# Fitting an antibody to the toxin CcdB

The site on CcdB, a toxin from Burkholderiaceae, mixes charged side chains with exposed backbone and small nonpolar patches. A binder must cover this surface while compensating the polar groups for the water it displaces. Every structure and outcome here is a computed prediction, with no binding measurements behind it.

Target sequence: MARFDLYDNPDDGTRRLAPYLLDVQSTHVGILPTRIVIPLRPTPDLGFSGKPSDLLPVFEINGEKHFLDTPAMSAVPLTALGRRVGSLADRRDAILAALDRIFGAY

Starting antibody Fv: VH: QVQLVQSGAEVKKPGSSVKVSCKASGGTLSGSFVSWVRQAPGQGLEYLGYINVDYNAANYNEKFKGRVTITADKSTSTAYMELSSLRSEDTAVYYCARDEIGDDGDYYALDVWGQGTMVTVSS VL: DVVMTQSPLSLPVTLGQPASISCRSSQSSRNSYVEATLNWFQQRPGQSPRRLIYKDSDRSSGVPDRFSGSGSGTDFTLKISRVEAEDVGVYYCMQDSGSTFTFGQGTKLEIK

Co-folded model of the target and the binder:
């Protein structure tokens, strides 16, 4: 388990609207029973369009475009994560920029 | 050392439902993903879906969505697969299988398999 | 949708000789953040499948070292360095994409 790992969303009630969860929790905090995650949601199936890309960056996952719904981050128990699908570590700069936007970093 | 023990063979009529159980012995399913895979006579393996046992939350192969329901009872270390609106082409052996939890904390697919449950659909 | 294609579908082999089974995926993971892995299963007559190889090339516990997996991208190979009588059965590749599993059609290994 590493920062920016991509997980399948195991929750039947939300997985259609957010197929993936992105782990954004720093490895520096040690082992905790929870992870801070951000849902990845399909574009344009949800009516989302024309938004600033630095707050809501877009990634193509399995051939479909998804946006990182940065304002919807939450803590989930480790056992609530689905199966690991892959990683967005190669796009860490885009993810960190989105976090900077939501938390007011300079 | 962990074994998955499945319920016995079933004979069903078209249009009915079947529910197959998969119970962990010599261990627990807590913290596990359990998958269901079927094999029609003389055919290959076909994936149905998986469940996160702790949260009773399932993900399905789109081919079976609407007909398959996968559930789990964490307290009894048992997973279930129910297939509805049965047709003759649903005749198969149904397997459950569990992920291996690696030393790195990651899951590696389908290390432990149940013995299989034959479901026969005939009129 | 991913299709896994195995070759050959039937593999008669002489005891003690090597065997090789190929598995090809219809899609590369190069333009995706998905880290799909390739797995190999053996199903002996009348038995449940048994995982031989995971993560493309890692042997499962208790699997003899005469079995080896190799490959990357879309092309993968299972090799048996010296076939034994107990190796009779059907061999399946499976891609694990995290969210779903996709099996190849199987390769039946028989002793000549």
């Amino acid at each position: 388990m590493a920062r920016f790992d991509l997980y399948d969303n195991p929750d039947d009630g939300t997985r259609r609207l957010a197929p993936y969860l992105l782990d954004v929790q720093s490895t520096h905090v040690g082992i905790l029973p929870t992870r801070i995650v951000i849902p990845l949601r399909p574009t344009p199936d949800l009516g989302f369009s024309g938004k600033p890309s630095d707050l809501l960056p877009v990634f193509e996952i399995n051939g479909e475009k998804h946006f990182l719904d940065t304002p919807a981050m939450s803590a989930v128990p480790l056992t609530a994560l689905g199966r690991r699908v892959g990683s967005l570590a190669d796009r860490r700069d885009a993810i960190l920029a989105a976090l900077d936007r939501i938390f007011g970093a300079y | 050392q962990v074994q998955l023990v499945q319920s016995g063979a079933e004979v069903k009529k078209p249009g009915s439902s079947v529910k197959v159980s998969c119970k962990a012995s010599g261990g627990t399913l807590s913290g596990s993903f359990v998958s269901w895979v079927r094999q029609a006579p003389g055919q290959g393996l076909e994936y149905l879906g998986y469940i996160n046992v702790d949260y009773n939350a399932a993900n399905y192969n789109e081919k079976f969505k609407g007909r398959v329901t996968i559930t789990a009872d964490k307290s009894t270390s048992t997973a279930y697969m129910e297939l509805s609106s049965l047709r003759s082409e649903d005749t198969a052996v149904y397997y459950c299988a569990r992920d291996e939890i690696g030393d790195d904390g990651d899951y590696y697919a389908l290390d432990v398999w149940g013995q299989g449950t034959m479901v026969t659909v005939s009129s | 949708d991913v299709v896994m294609t195995q070759s050959p579908l039937s593999l008669p082999v002489t005891l003690g000789q090597p065997a090789s089974i190929s598995c090809r995926s219809s899609q590369s993971s190069r333009n995706s953040y998905v880290e799909a892995t390739l797995n190999w299963f053996q199903q002996r007559p009348g038995q449940s499948p048994r995982r031989l190889i995971y993560k493309d090339s890692d042997r499962s516990s208790g699997v003899p070292d005469r079995f080896s997996g190799s490959g990357s991208g879309t092309d993968f190979t299972l090799k048996i360095s010296r076939v034994e009588a107990e190796d009779v059965g059907v061999y399946y590749c499976m891609q694990d994409s995290g969210s779903t599993f996709t099996f190849g059609q199987g390769t039946k290994l028989e002793i000549k």

Binder residues carry HC (heavy chain) or LC (light chain), and unlabelled residues are the target's. Numbering is sequential along each chain. The baseline is the best design so far.

## Step 1

Q: HC Asp106 grazes Met1 and Arg84. LC Tyr33 lies against Phe59, Glu60, Leu88 and Arg91, hydrogen-bonds to Arg91 and pairs backbones with Ser87. What does HC D106K/LC Y33F do?

A: The variant is predicted to bind worse, and its pose is uncertain. Losing the tyrosine hydroxyl or placing a positive charge near Arg84 could be responsible.

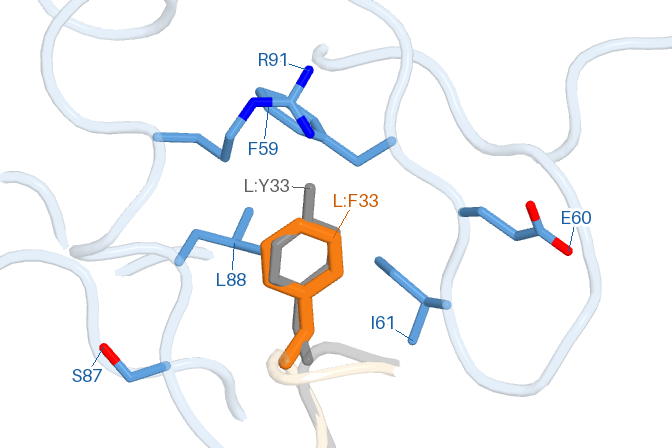
LC Y33F near Phe59, Leu88 and Arg91, with the old side chain gray, the new one orange and target residues blue. These views use one predicted model apiece and draw its polar contacts as dashes; the text counts only contacts that most of the models share.

## Step 2

Q: HC Asn59 hydrogen-bonds to Asp8, and LC Ser97 brushes Val85. How does HC N59Y/LC S97L fare?

A: It brings a large predicted loss, with no reliable model of the new contacts. Both side chains grow, so crowding is plausible, as is loss of the bond to Asp8.

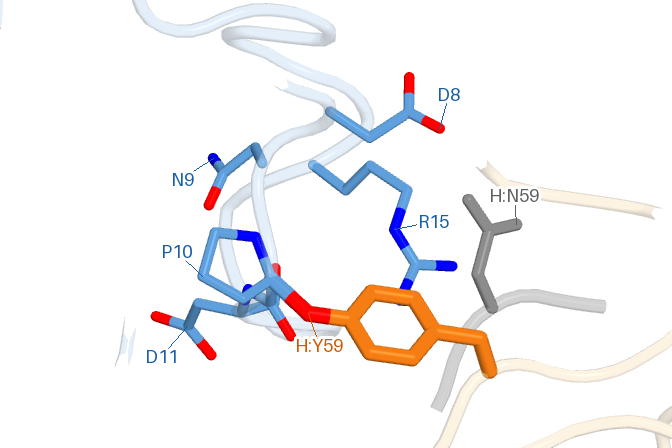
HC N59Y beside Asp8, Pro10 and Arg15.

## Step 3

Q: HC Tyr50 hydrogen-bonds to Asp8 and rests on Arg83, which also bonds to the backbone of LC Gly98. What follows from HC Y50W/LC G98W?

A: Binding is predicted to be far weaker, and no dependable pose emerges. The two indole rings may not fit around Arg83.

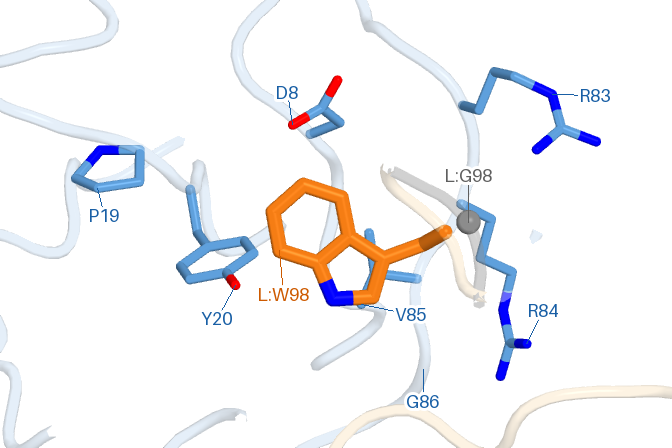
LC G98W, overlaid on the baseline pose, near Tyr20, Arg83 and Val85.

## Step 4

Q: HC N59E/Y107D replaces a hydrogen-bond partner of Asp8 and a tyrosine that skims Arg83. What do two added acids do?

A: They give a large predicted loss. The contacts are unresolved, but HC Glu59 cannot donate the amide's hydrogen bond and may repel Asp8.

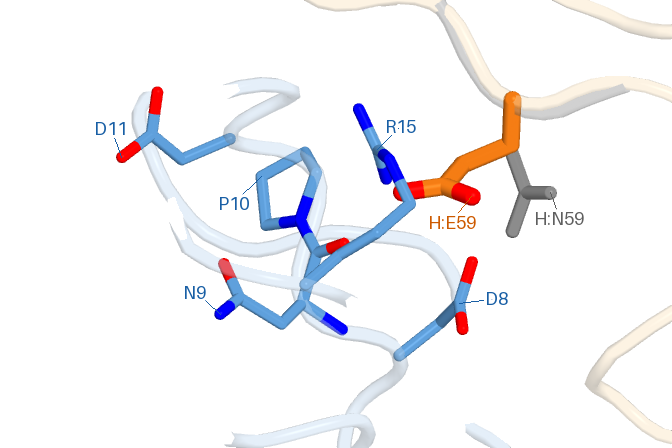
HC N59E, overlaid on the baseline pose, near Asp8 and Arg15.

## Step 5

Q: HC Asp106 lightly touches Met1 and Arg84, while the LC Gly98 backbone bonds to Arg83. How does HC D106Y/LC G98E compare?

A: It is predicted to bind more weakly and cannot be placed with confidence. A side chain at LC 98 may disturb the backbone shape that meets Arg83, even when its charge suits arginine.

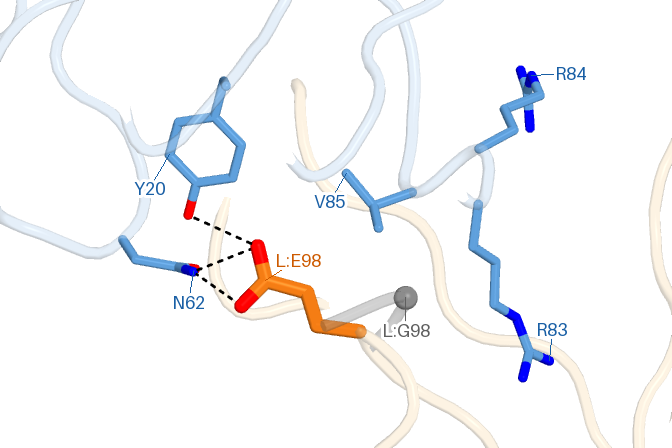
LC G98E beside Tyr20, Arg83 and Arg84.

## Step 6

Q: HC Tyr55 covers Pro77, Thr79 and Ala80 and hydrogen-bonds to Thr79. What happens with HC Y55F/LC G98L, which also replaces the glycine bonded to Arg83?

A: The pair is predicted to bind far worse, with no settled pose. Leucine may crowd the glycine's position, though the missing hydroxyl could also contribute.

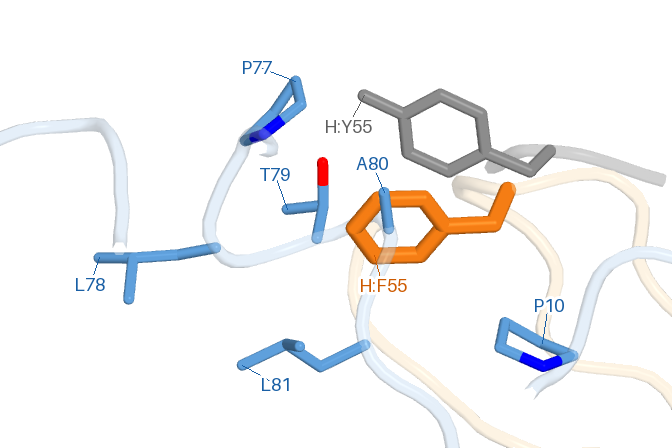
HC Y55F, overlaid on the baseline pose, near Pro77, Thr79 and Ala80.

## Step 7

Q: HC Tyr55 sits on the patch around Thr79, and HC Asp99 forms a salt bridge with Arg83. What is the effect of HC Y55V/D99R?

A: A large loss is predicted, and the geometry is unclear. The new arginine probably repels Arg83, while valine offers less packing surface than a ring.

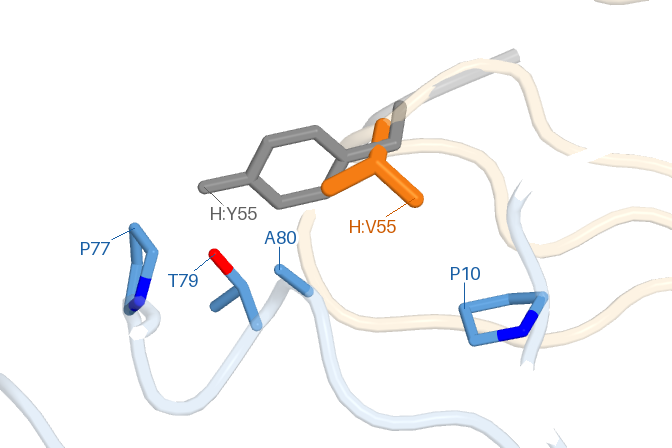
HC Y55V, overlaid on the baseline pose, near Pro10, Pro77 and Thr79.

## Step 8

Q: HC Ala58 lies at the fringe of Pro10, Asp12 and Arg15, and LC Gly98 bonds to Arg83. How does HC A58Q/LC G98W fare?

A: It is predicted to bind much more weakly, without trustworthy contacts. Every pair that replaces LC Gly98 has lost, suggesting a need for glycine's small size or flexibility, although none isolates it.

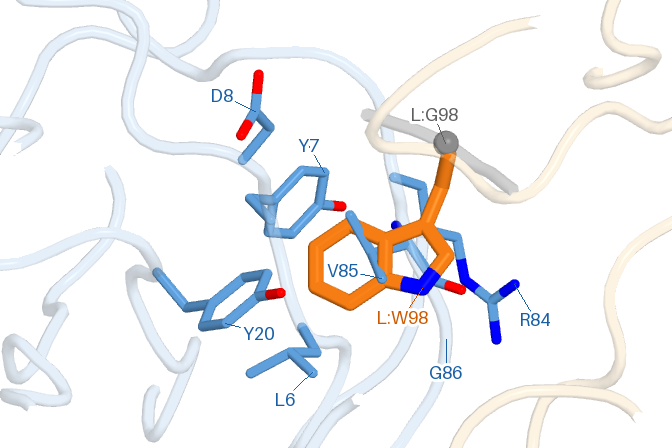
LC G98W, overlaid on the baseline pose, near Asp8, Tyr20 and Val85.

## Step 9

Q: LC Glu35 forms a salt bridge with Arg84, pairs backbones with Val85 and touches Gly86. HC Ala58 just reaches Pro10, Asp12 and Arg15. What does HC A58W/LC E35L do?

A: Predicted binding is far worse, and the pose is undetermined. Leucine cannot keep the salt bridge, a likely cost, and tryptophan may add a clash.

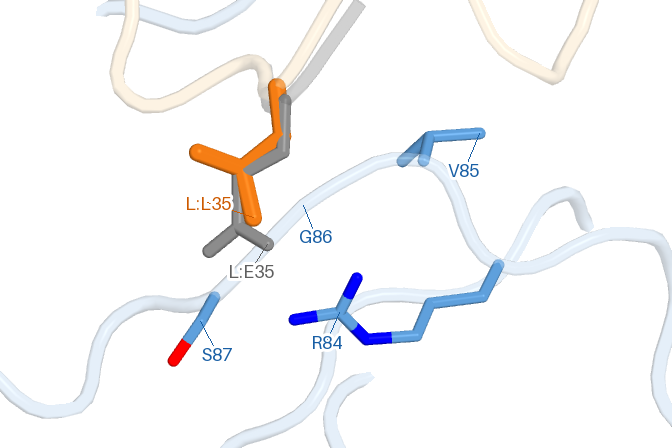
LC E35L beside Arg84, Val85 and Gly86.

## Step 10

Q: LC Glu35 pairs with Arg84, and LC Phe101 leans on Arg83. What comes of LC E35K/F101Y?

A: The result is a large predicted loss with no convincing pose. Lysine probably repels Arg84, and the added hydroxyl may lack room near Arg83.

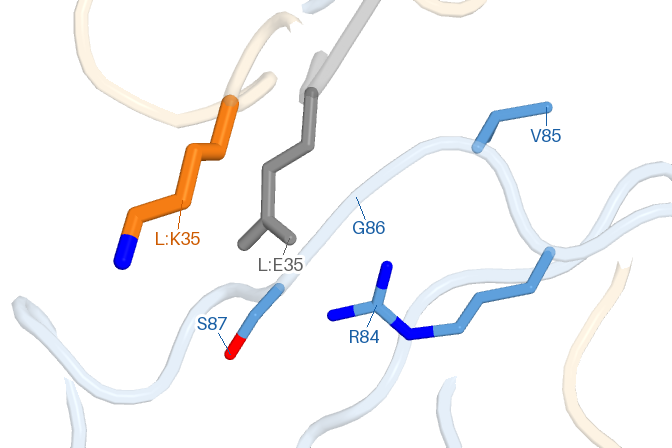
LC E35K beside Arg84, Val85 and Ser87.

## Step 11

Q: HC Tyr55 contacts Pro77, Thr79 and Ala80, with a hydrogen bond to Thr79, and HC Ala57 rests on Pro10. How does HC Y55W/A57G compare?

A: It is predicted to bind far more tightly, and both swaps enter the baseline. HC Trp55 covers the same residues without the hydrogen bond, while HC Gly57 only grazes Pro10. The broader ring may suit this partly nonpolar patch, and glycine may give the loop room to adjust. Their contributions cannot be separated.

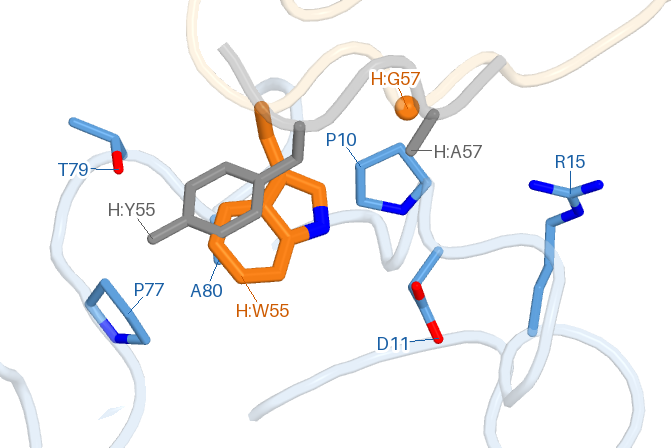
HC Y55W/A57G near Pro10, Pro77, Thr79 and Ala80.

## Step 12

Q: LC Ser99 sits against Asp8, and LC Thr100 has no lasting contact with the target. What does LC S99T/T100R do?

A: It yields a predicted gain, and both swaps are carried forward. LC Thr99 still meets Asp8, and LC Arg100 finds no consistent partner, so these contacts do not explain the result. An effect on loop shape is possible.

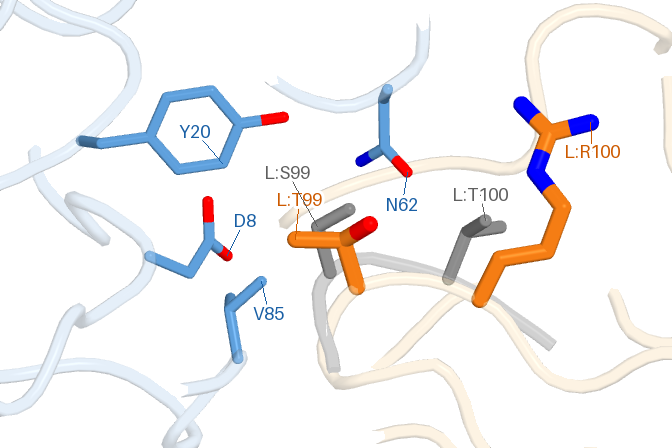
LC S99T/T100R with Asp8, Tyr20, Asn62 and Val85.

## Step 13

Q: HC Phe33 lies against Gly82 and Arg83. HC Tyr50 touches Asp8 and Arg83, hydrogen-bonding to the former and to the latter's backbone. What follows from HC F33P/Y50R?

A: The design is predicted to bind far worse, and its placement is unreliable. The swaps probably strip aromatic packing from Arg83 and set a like charge beside it.

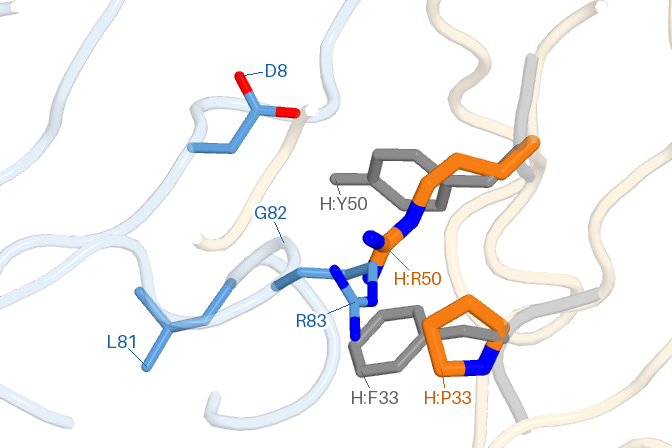
HC F33P/Y50R, overlaid on the baseline pose, near Asp8, Gly82 and Arg83.

## Step 14

Q: HC Asn59 bonds to Asp8 and now touches Arg15, while LC Glu35 engages Arg84, Val85 and Gly86. How does HC N59D/LC E35W fare?

A: The predicted loss is large, leaving no clear pose. Aspartate may repel Asp8, and tryptophan cannot form the salt bridge to Arg84.

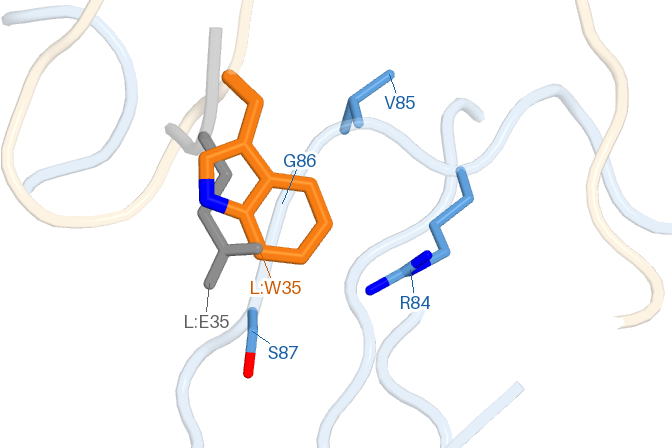
LC E35W beside Arg84, Val85 and Gly86.

## Step 15

Q: HC Asn59 meets Asp8 and Arg15, and LC Thr99 rests on Asp8. What is the effect of HC N59Q/LC T99N?

A: The variant is predicted to bind worse. HC Gln59 keeps the Asp8 hydrogen bond but leaves Arg15, and LC Asn99 still touches Asp8. Packing is also lost between HC Tyr50 and Asp8, and between HC Trp55 and Pro10, a contact present in this baseline. Small changes in shape may therefore shift neighbouring residues.

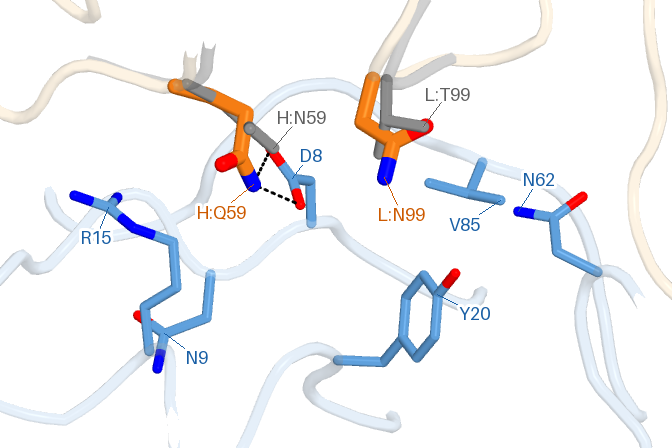
HC N59Q/LC T99N near Asp8, Arg15 and Tyr20.

## Step 16

Q: LC Tyr33 contacts Phe59, Glu60, Ser87, Leu88 and Arg91, and LC Asp96 forms a salt bridge with Arg83. What happens with LC Y33H/D96L?

A: Much weaker binding is predicted, with the contacts left uncertain. Likely costs are the missing charge beside Arg83 and the shorter reach of histidine.

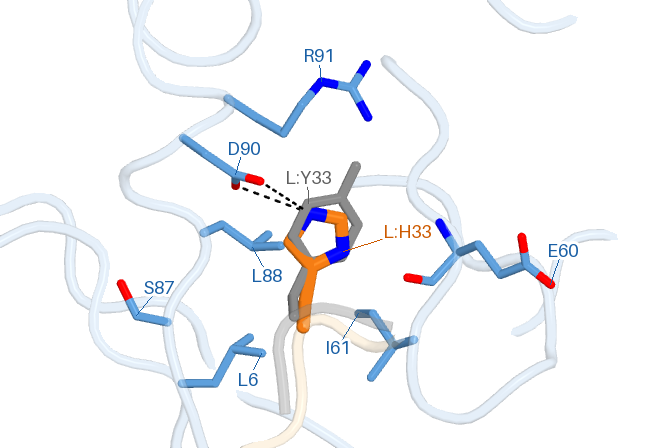
LC Y33H beside Glu60, Leu88 and Arg91.

## Step 17

Q: HC Asp99 is the other salt-bridge partner of Arg83, and LC Tyr33 occupies the patch by Phe59, Leu88 and Arg91. How does HC D99S/LC Y33L compare?

A: It is predicted to bind far worse and has no dependable pose. Serine lacks the charge, and leucine lacks the ring and hydroxyl, so either could account for the loss.

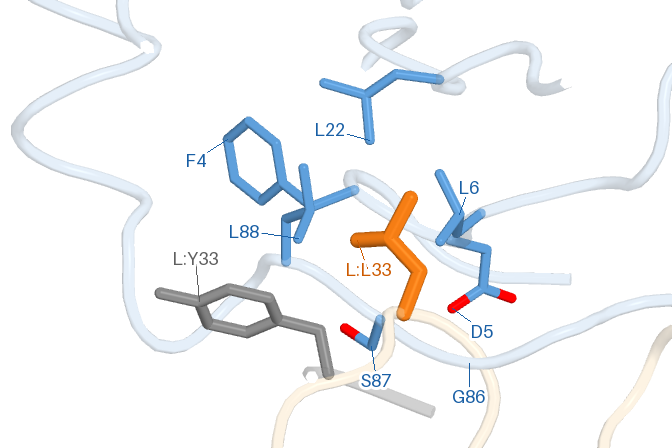
LC Y33L, overlaid on the baseline pose, near Leu6, Ser87 and Leu88.

## The resulting design

The best design comes from step 12 and carries HC Y55W/A57G and LC S99T/T100R. It is predicted to bind far better than the starting antibody, with moderate confidence in the modelled interface.

Final sequence: VH: QVQLVQSGAEVKKPGSSVKVSCKASGGTLSGSFVSWVRQAPGQGLEYLGYINVDWNGANYNEKFKGRVTITADKSTSTAYMELSSLRSEDTAVYYCARDEIGDDGDYYALDVWGQGTMVTVSS VL: DVVMTQSPLSLPVTLGQPASISCRSSQSSRNSYVEATLNWFQQRPGQSPRRLIYKDSDRSSGVPDRFSGSGSGTDFTLKISRVEAEDVGVYYCMQDSGTRFTFGQGTKLEIK

In this model, HC Trp55 lies against Pro10, Asp11 and Ala80 and hydrogen-bonds to Asp11. That differs from step 11, so the ring's exact placement is uncertain.

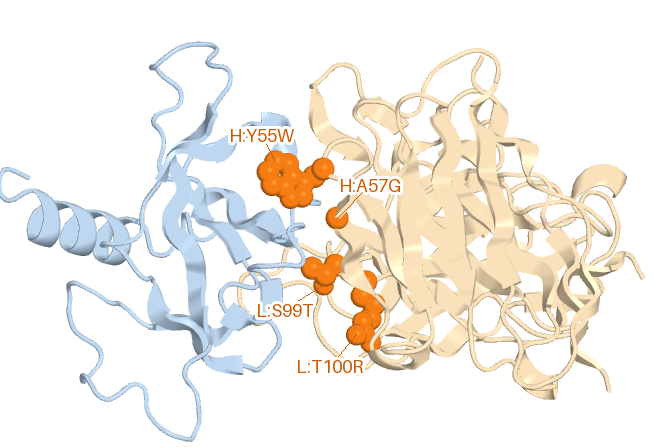
The whole final complex, with the target pale blue, the binder pale orange and side chains that differ from the start as orange spheres.

## What this target wants

The predictions favor surrounding Arg83 with acids at HC 99 and LC 96, aromatic rings at HC 33, HC 50 and LC 101, and a glycine backbone at LC 98. Nearby, LC Glu35 answers the charge of Arg84 and pairs with the Val85 backbone, while LC Tyr33 pairs with the Ser87 backbone and bonds to Arg91. Asp8 is best served by neutral hydrogen-bond donors, HC Tyr50 and HC Asn59.

Predicted gains come from tryptophan at HC 55 together with glycine at HC 57, and from threonine at LC 99 together with arginine at LC 100. The predictions disfavor removing the salt bridges, placing positive charges near Arg83 or Arg84, putting acids or longer side chains at HC 59, and replacing LC Gly98 or LC Tyr33. Because every step changes two residues, these preferences at single positions remain inferences.